The binding site on the Staphylococcus ATP-dependent DNA helicase RecQ posed a mixed chemical problem: its largely helical surface set positively charged lysines among aromatic and aliphatic side chains. A binder had to accommodate the charges while covering the hydrophobic patches. All structures and binding effects described here were computed, and none was measured.

Target sequence: MILQLKKLLSNEVEVFTTPFKQKATEKVFINTVEGVDRVLFSQLVEVRKKLSDKLTIAPVSIFSDYTLEEFAKRKPASKQDMINIDGVGSYKLKHYCPAFLETIQNYKAKV

Starting antibody Fv: VH: QVQLVQSGAELKKPGASVKLSCKASGYTFTKSDISWVKQATGQGLEWIGEIPILALVPYYNEKFKGRATLTADKSTSTAYMELRSLRSEDSAVYFCARSTPDSPLDIWGTGTTVTVSS VL: DIQMTQSPSSLSASVGDRVTITCKASDHLLGVLAWYQQKPGQAPRLLISGASKLQTGVPSRFSGSGTGKDYTLTISSLQPEDFATYYCQQDVSIPDTFGGGTKVEIK

In silico complex, binder last:
């Protein structure tokens, strides 16, 4: 199922109801509300697409949308931060995480 | 039963290329990565790279990326390493080794000796 | 690249001795570390994965421990067949890197 995160547009209520498997809502530019940074999430989806195309595997085999949402929410700065996020095991940490950490670092430096 | 059988010793001159083979048997080849490891005489171990067999898109140690090429043939369960522009310091034993998502290098080939001399 | 510093580089020990080999990494390994044994003329043999998981067929006198940057291989009672060179390896970051080796010799 393509549970597009775009369906959960902007909703502070969602932050209070389910700490797992939820999408942050986005009204105008609500990056100050606890939840998923949708701009960063978009960039992480593009990183996943580049990797999945290069490796000729399904995008979900890199990381699920849920894991990318956690990256956009928690903005891990290191492999130590990454390994604590659901869906990140040692193989993915070694092979995939560097591209995502770089993107997060660059994103944070812009703001 | 699970094994990696490597090709025989090679004697090469500087500037030549060598292509080493590593034939897997006793397990599902496509469920693994094959890594290549260099050991010069009396020296430690140096990782050259690995190739995930399913995707066939290798990862390299940058030290070797301009000269090493990792490939594999799923139909013959054989991995290959080509090393170009050989130098005397490339003289070493070259091992192939298997890894899986659950285990690091758990099965090793017997090694192929490459000697590069003028 | 993550540098792996193994110590000692060599040691002499007697059968029955407790042997400890250390491996220090330049960055956190998150427990993703392996230990190998190599005898002359042979390929390395995996002893321990994940810092502490003993591989099938490896004697229980071998054990591994450690977290972060500091890891240890212990042989609780050295046997004649344990005289070999031992290597640690990090598998958390590309390129994979090995320690320089510890040669365990008969005293």
């Amino acid at each position: 199922m393509i549970l597009q995160l775009k369906k959960l547009l902007s909703n502070e209520v969602e932050v209070f109801t389910t700490p797992f498997k939820q999408k942050a809502t986005e009204k105008v530019f609500i990056n100050t509300v606890e939840g998923v940074d949708r701009v960063l999430f978009s960039q992480l989806v593009e990183v996943r697409k580049k990797l999945s195309d290069k490796l000729t595997i399904a995008p979900v085999s890199i990381f699920s949308d849920y894991t990318l949402e956690e990256f956009a929410k928690r903005k891990p700065a290191s492999k130590q931060d990454m390994i604590n996020i659901d869906g990140v095991g040692s193989y993915k940490l070694k092979h995939y995480c560097p591209a995502f950490l770089e993107t997060i670092q660059n994103y944070k430096a812009k703001v | 039963q699970v094994q990696l059988v490597q090709s025989g010793a090679e004697l090469k001159k500087p500037g030549a290329s060598v292509k080493l083979s590593c034939k897997a048997s006793g397990y599902t080849f496509t469920k693994s990565d094959i890594s290549w490891v260099k050991q010069a005489t009396g020296q430690g171990l140096e990782w050259i790279g690995e190739i995930p067999i399913l995707a066939l898109v290798p990862y390299y140690n940058e030290k070797f990326k301009g000269r090493a090429t990792l490939t594999a043939d799923k139909s013959t369960s054989t991995a290959y390493m080509e090393l170009r522009s050989l130098r005397s310091e490339d003289s070493a034993v070259y091992f192939c080794a298997r890894s899986t998502p659950d285990s690091p290098l758990d099965i090793w080939g017997t090694g192929t000796t490459v000697t590069v001399s003028s | 690249d993550i540098q792996m510093t193994q110590s000692p580089s060599s040691l002499s020990a007697s059968v029955g001795d407790r042997v400890t080999i250390t491996c220090k990494a330049s960055d956190h390994l998150l427990g993703v570390l392996a230990w190998y044994q190599q005898k002359p003329g042979q390929a390395p043999r995996l002893l321990i994965s994940g810092a502490s998981k003993l591989q099938t067929g490896v004697p229980s006198r071998f054990s591994g421990s450690g977290t972060g940057k500091d890891y240890t291989l212990t042989i609780s009672s050295l046997q004649p067949e344990d005289f070999a060179t031992y290597y640690c390896q990090q598998d958390v970051s590309i390129p994979d890197t090995f320690g320089g080796g510890t040669k365990v010799e008969i005293k």

Numbering runs sequentially along each chain rather than by an antibody scheme. Binder residues are marked HC (heavy chain) or LC (light chain), and unmarked residues belong to the target. Each variant was built on and compared with the reference, the best design up to that point.

## Variant 1

HC P52F replaced a CDR-H2 proline that grazed Tyr91. Predicted binding was greatly reduced, and the starting design remained the reference. No reliable pose emerged, leaving no contacts to explain the loss.

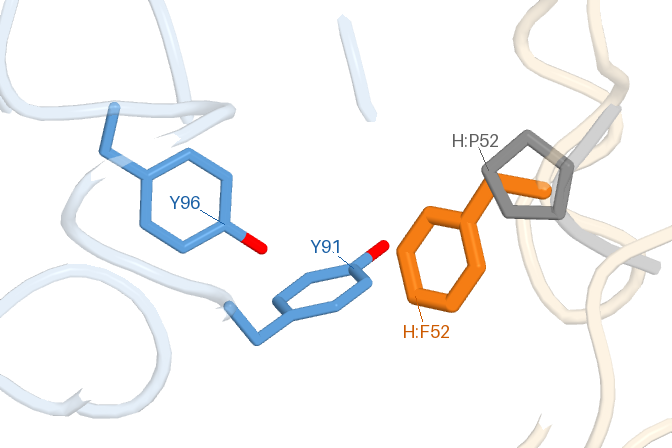
HC P52F near Tyr91 and Tyr96, overlaid on the reference pose, with the old side chain gray, the new one orange and target residues blue. The close-ups each come from a single predicted structure, whose polar contacts are dashed; the text counts only contacts that most of the models share.

## Variant 2

This variant combined HC D33Y, V57L and Y59L with LC V32A. HC Asp33 had brushed Tyr91 and His95, while HC Val57 lay against Leu55, HC Tyr59 against His95 and LC Val32 against Ser90. Predicted binding was sharply reduced, and the set was discarded. The complex could not be modelled confidently, and no swap could be singled out.

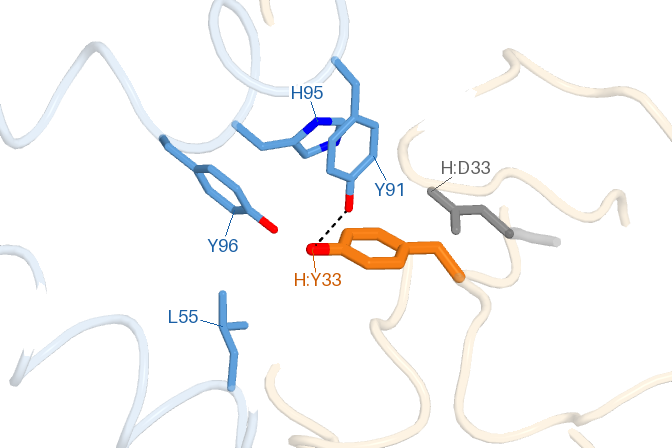
HC D33Y with Leu55, Tyr91, His95 and Tyr96.

## Variant 3

HC V57L and Y59N altered the residues covering Leu55 and His95. In CDR-L3, LC V92E replaced a valine whose backbone hydrogen-bonded to Lys79, and LC I94Q an isoleucine resting on Lys94. Predicted binding was much reduced, and none was kept. The pose was uncertain, though trading nonpolar surface for polar groups may have contributed.

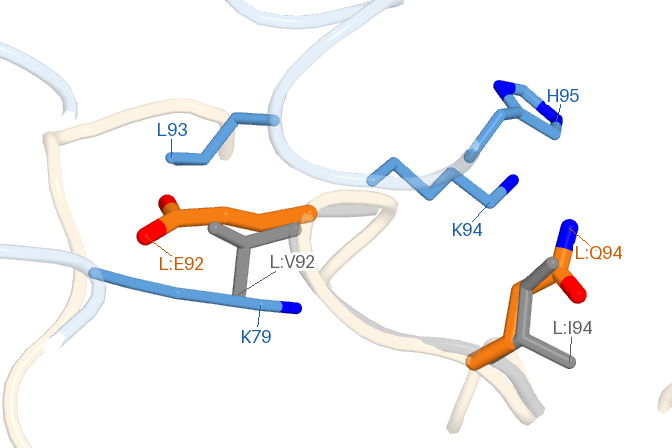
LC V92E and I94Q overlaid on the reference pose, near Lys79, Leu93, Lys94 and His95.

## Variant 4

HC P52F and Y59K were paired with LC S93Y. The old residues had, respectively, grazed Tyr91, covered His95, and skirted Lys79 and Lys94. A large reduction in predicted binding ruled the variant out. No dependable pose was found, and HC P52F alone had already sufficed for a large loss in this background.

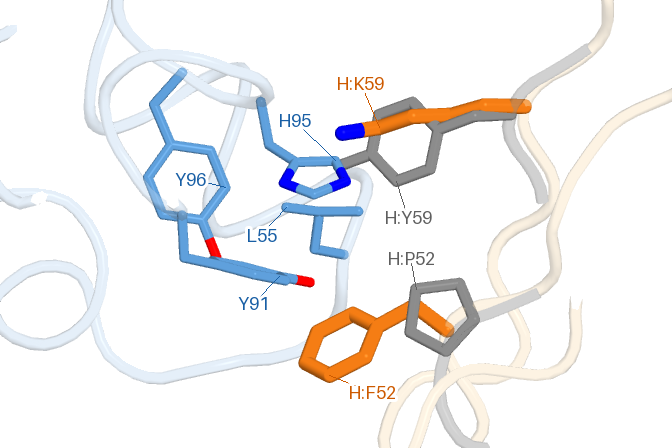
HC P52F and Y59K overlaid on the reference pose, near Leu55, Tyr91, His95 and Tyr96.

## Variant 5

LC I94V trimmed one carbon from the isoleucine resting on Lys94. Predicted binding was reduced, so the isoleucine stayed. Although the pose was unresolved, the result suggested that the longer side chain helped cover the lysine's aliphatic stem.

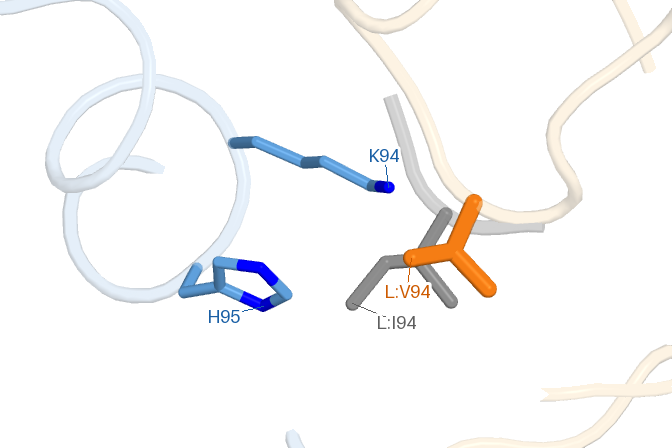
LC I94V beside Lys94 and His95.

## Variant 6

The swaps were HC E50Q and V57D with LC H28S and D96W. HC Glu50 and LC Asp96 had each formed a salt bridge to Lys94, and HC Glu50 also hydrogen-bonded to and leaned on His95. HC Val57 had touched Leu55, and LC His28 had touched Gln80. Predicted binding was heavily reduced, and the reference stood. With no trustworthy pose, removing two carboxylates from Lys94 was a plausible but unisolated cause.

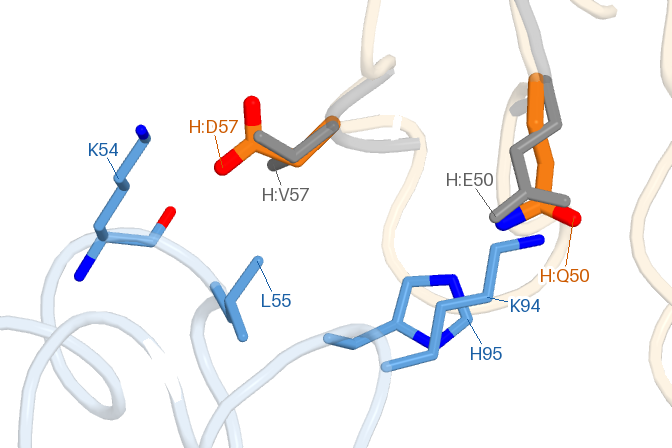
HC V57D and E50Q overlaid on the reference pose, near Lys54, Leu55, Lys94 and His95.

## Variant 7

HC Y59L, on its own, replaced the tyrosine lying against His95. Predicted binding was greatly reduced, no convincing pose remained, and the swap was dropped. Leucine, asparagine and lysine had now all appeared here in weaker designs, suggesting that the histidine favored a flat aromatic partner.

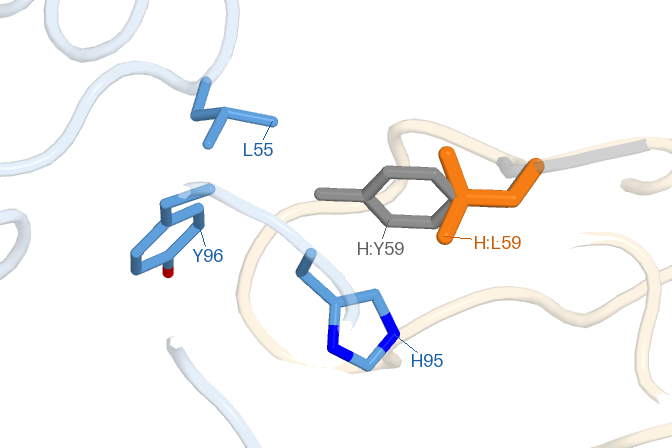
HC Y59L overlaid on the reference pose, near Leu55, His95 and Tyr96.

## Variant 8

LC D91Y replaced a CDR-L3 aspartate that lay against Lys94 and formed a salt bridge with it. Predicted binding was improved, and this variant became the reference. The new tyrosine only brushed Lys94, while HC Pro101 gained packing against Tyr91. With HC Glu50 and LC Asp96 still present, a third carboxylate was perhaps dispensable, and the swap may have let CDR-H3 settle closer.

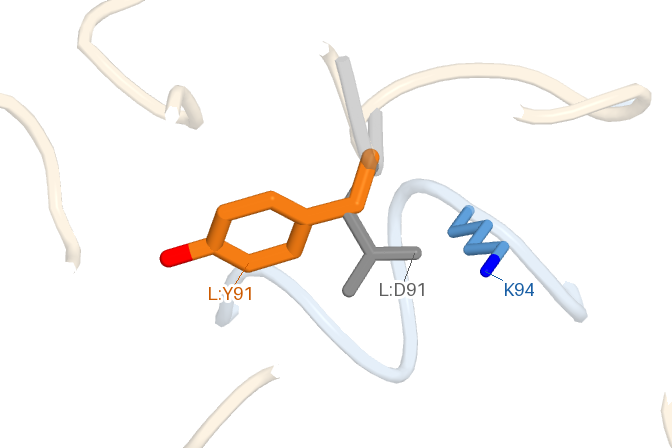
LC D91Y beside Lys94.

## Variant 9

HC P101R was combined with LC H28E and L30V. HC Pro101 had rested on Tyr91, LC His28 by now only grazed Gln80, and LC Leu30 covered Lys79, Gln80 and Ile83. Predicted binding was greatly improved, and all three swaps entered the reference.

HC Arg101 kept the Tyr91 contact despite lying near the like charge of Lys92, and LC Val30 kept all the leucine's partners. Lys79 gained a backbone hydrogen bond with LC Glu28 and a salt bridge with LC Asp27, while LC Val92 exchanged its hydrogen bond to that lysine for packing. HC Ala55 lost its close contact with Leu55. A more acidic CDR-L1 probably suited Lys79, but the individual contributions were not separated.

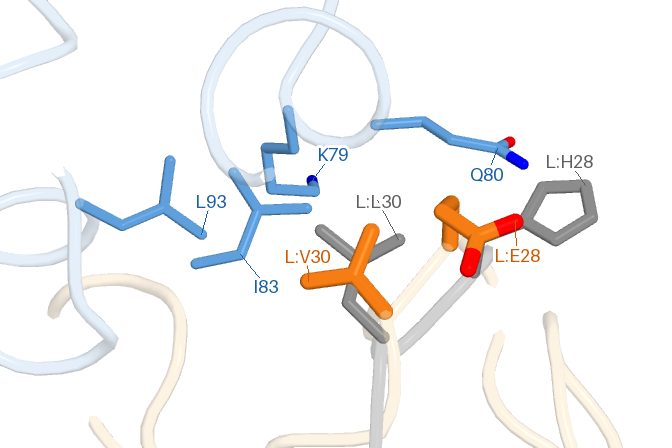
LC L30V and H28E with Lys79, Gln80, Ile83 and Leu93.

## Variant 10

HC D33V and R101Y changed two residues lying against Tyr91, of which HC Asp33 now also hydrogen-bonded to it. LC E28H reversed the earlier swap beside Lys79. Predicted binding was reduced, and the reference was retained.

Both new HC residues still touched Tyr91, but the hydrogen bond disappeared, and LC His28 made no lasting contact. The LC Asp27 salt bridge was lost, as was LC packing on Ile83 and Ser90. These losses apparently outweighed relief of the charge near Lys92, new packing by HC Pro52 and LC Tyr91, and a restored LC Val92 hydrogen bond.

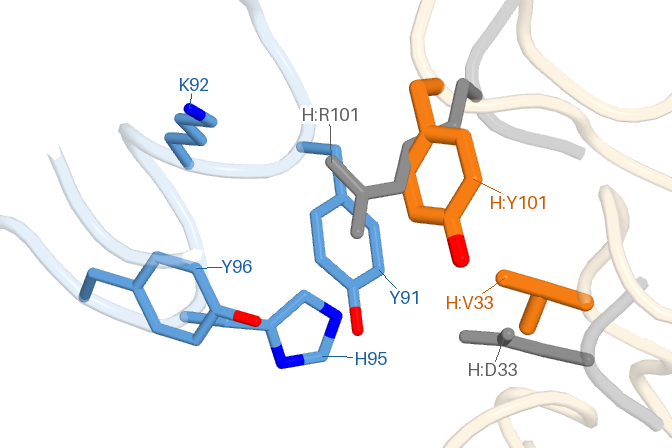
HC R101Y and D33V with Tyr91, Lys92, His95 and Tyr96.

## Variant 11

HC D33N neutralized the aspartate that touched and hydrogen-bonded to Tyr91. Predicted binding was essentially unchanged, and the reference kept its aspartate. Asparagine preserved both interactions, suggesting that the charge here was unnecessary.

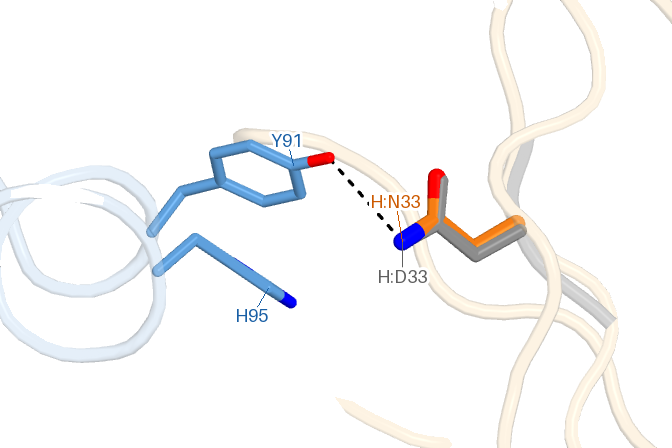
HC D33N beside Tyr91 and His95.

## Variant 12

HC D33N was joined by HC P52F, A55G and D102E. HC Asp33 had engaged Tyr91, HC Pro52 had grazed it, HC Ala55 had brushed Leu55 and Ile57, and HC Asp102 had no stable contact. Predicted binding was improved, making this the new reference.

HC Phe52 settled against Leu55 and Ile57, HC Val57 gained Lys54, and HC Glu50 regained packing on His95. HC Asn33 kept its interactions, HC Gly55 only grazed Leu55, and HC Glu102 remained unengaged. Better hydrophobic coverage was a likely contributor. Since HC P52F had been costly in the starting background, the glycine or the intervening swaps may have made room for the ring.

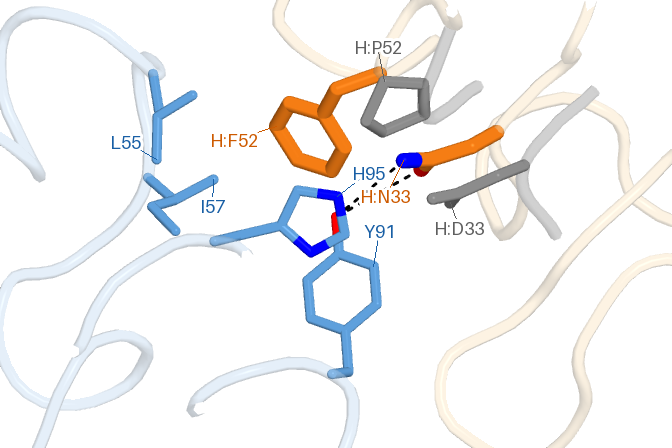
HC D33N and P52F with Leu55, Ile57, Tyr91 and His95.

## Variant 13

LC V30I enlarged the valine covering Lys79, Gln80 and Ile83. Predicted binding was reduced, so valine was kept. Isoleucine reached the same partners, but Lys79 lost its LC Asp27 salt bridge, LC Glu28 hydrogen bond and LC Val92 packing, regaining only the LC Val92 backbone bond. The extra bulk probably shifted CDR-L1, consistent with the similar bonding seen with leucine.

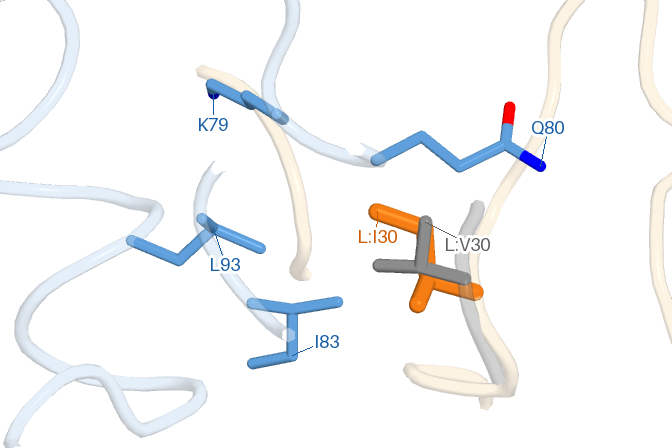
LC V30I with Lys79, Gln80, Ile83 and Leu93.

## Variant 14

LC D96N neutralized an aspartate salt-bridged to Lys94. Predicted binding was sharply reduced, and the swap was rejected. No reliable pose was obtained, but the near-identical shapes of the two residues pointed to the lost charge.

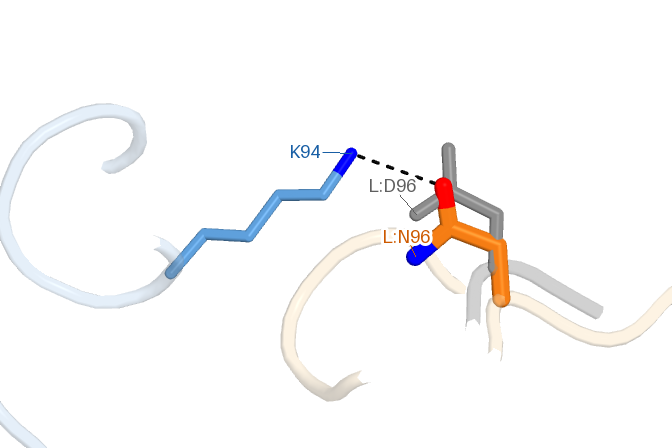
LC D96N beside Lys94.

## Variant 15

HC G55R, LC E28Y and LC D96T replaced residues that had, respectively, grazed Leu55, bonded through the backbone to Lys79 and formed a salt bridge to Lys94. Predicted binding was greatly reduced, and the reference held. The pose was uncertain; losing the LC Asp96 charge could have sufficed, leaving the other swaps unjudged.

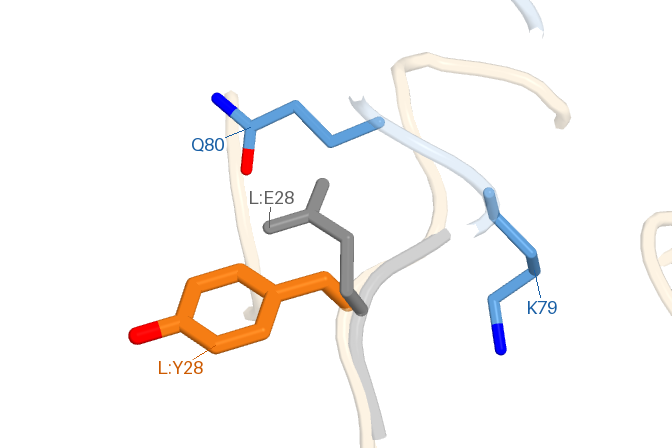
LC E28Y overlaid on the reference pose, near Lys79 and Gln80.

## Final design and site preferences

Variant 12 was the best design, with a confidently modelled interface and predicted binding greatly improved over the start. It carried HC D33N, P52F, A55G, P101R and D102E, with LC H28E, L30V and D91Y.

Final sequence: VH: QVQLVQSGAELKKPGASVKLSCKASGYTFTKSNISWVKQATGQGLEWIGEIFILGLVPYYNEKFKGRATLTADKSTSTAYMELRSLRSEDSAVYFCARSTRESPLDIWGTGTTVTVSS VL: DIQMTQSPSSLSASVGDRVTITCKASDELVGVLAWYQQKPGQAPRLLISGASKLQTGVPSRFSGSGTGKDYTLTISSLQPEDFATYYCQQYVSIPDTFGGGTKVEIK

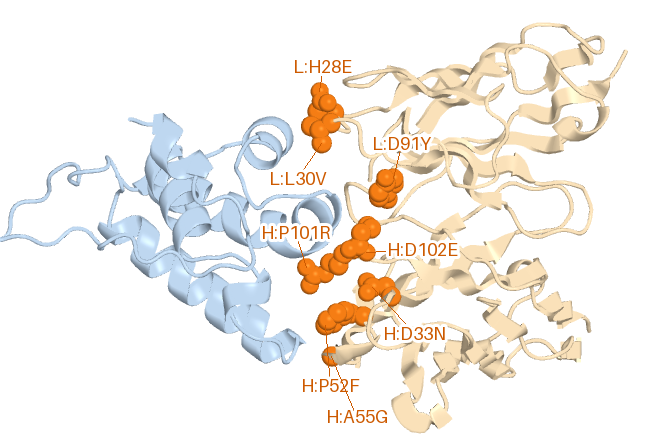
The final complex, with the target pale blue, the binder pale orange and side chains differing from the start as orange spheres.

The predictions favored carboxylates at two target lysines. Lys94 paired with HC Glu50 and LC Asp96 and was covered by LC Ile94, while its third acid, at LC 91, was better replaced by tyrosine. Lys79 was held by LC Asp27, the LC Glu28 backbone and LC Val92, with a compact LC Val30 alongside.

His95 favored the ring of HC Tyr59. Tyr91 accepted either aspartate or asparagine as a hydrogen-bonding partner at HC 33, and lay against HC Arg101, which also hydrogen-bonded to Tyr96 in the final model. Leu55 and Ile57 suited hydrophobic cover from CDR-H2, although HC Phe52 was favored only alongside other swaps.

The predictions argued against neutralizing LC Asp96, removing the ring at HC 59, shortening LC Ile94, enlarging LC Val30, or introducing HC Phe52 alone into the starting design.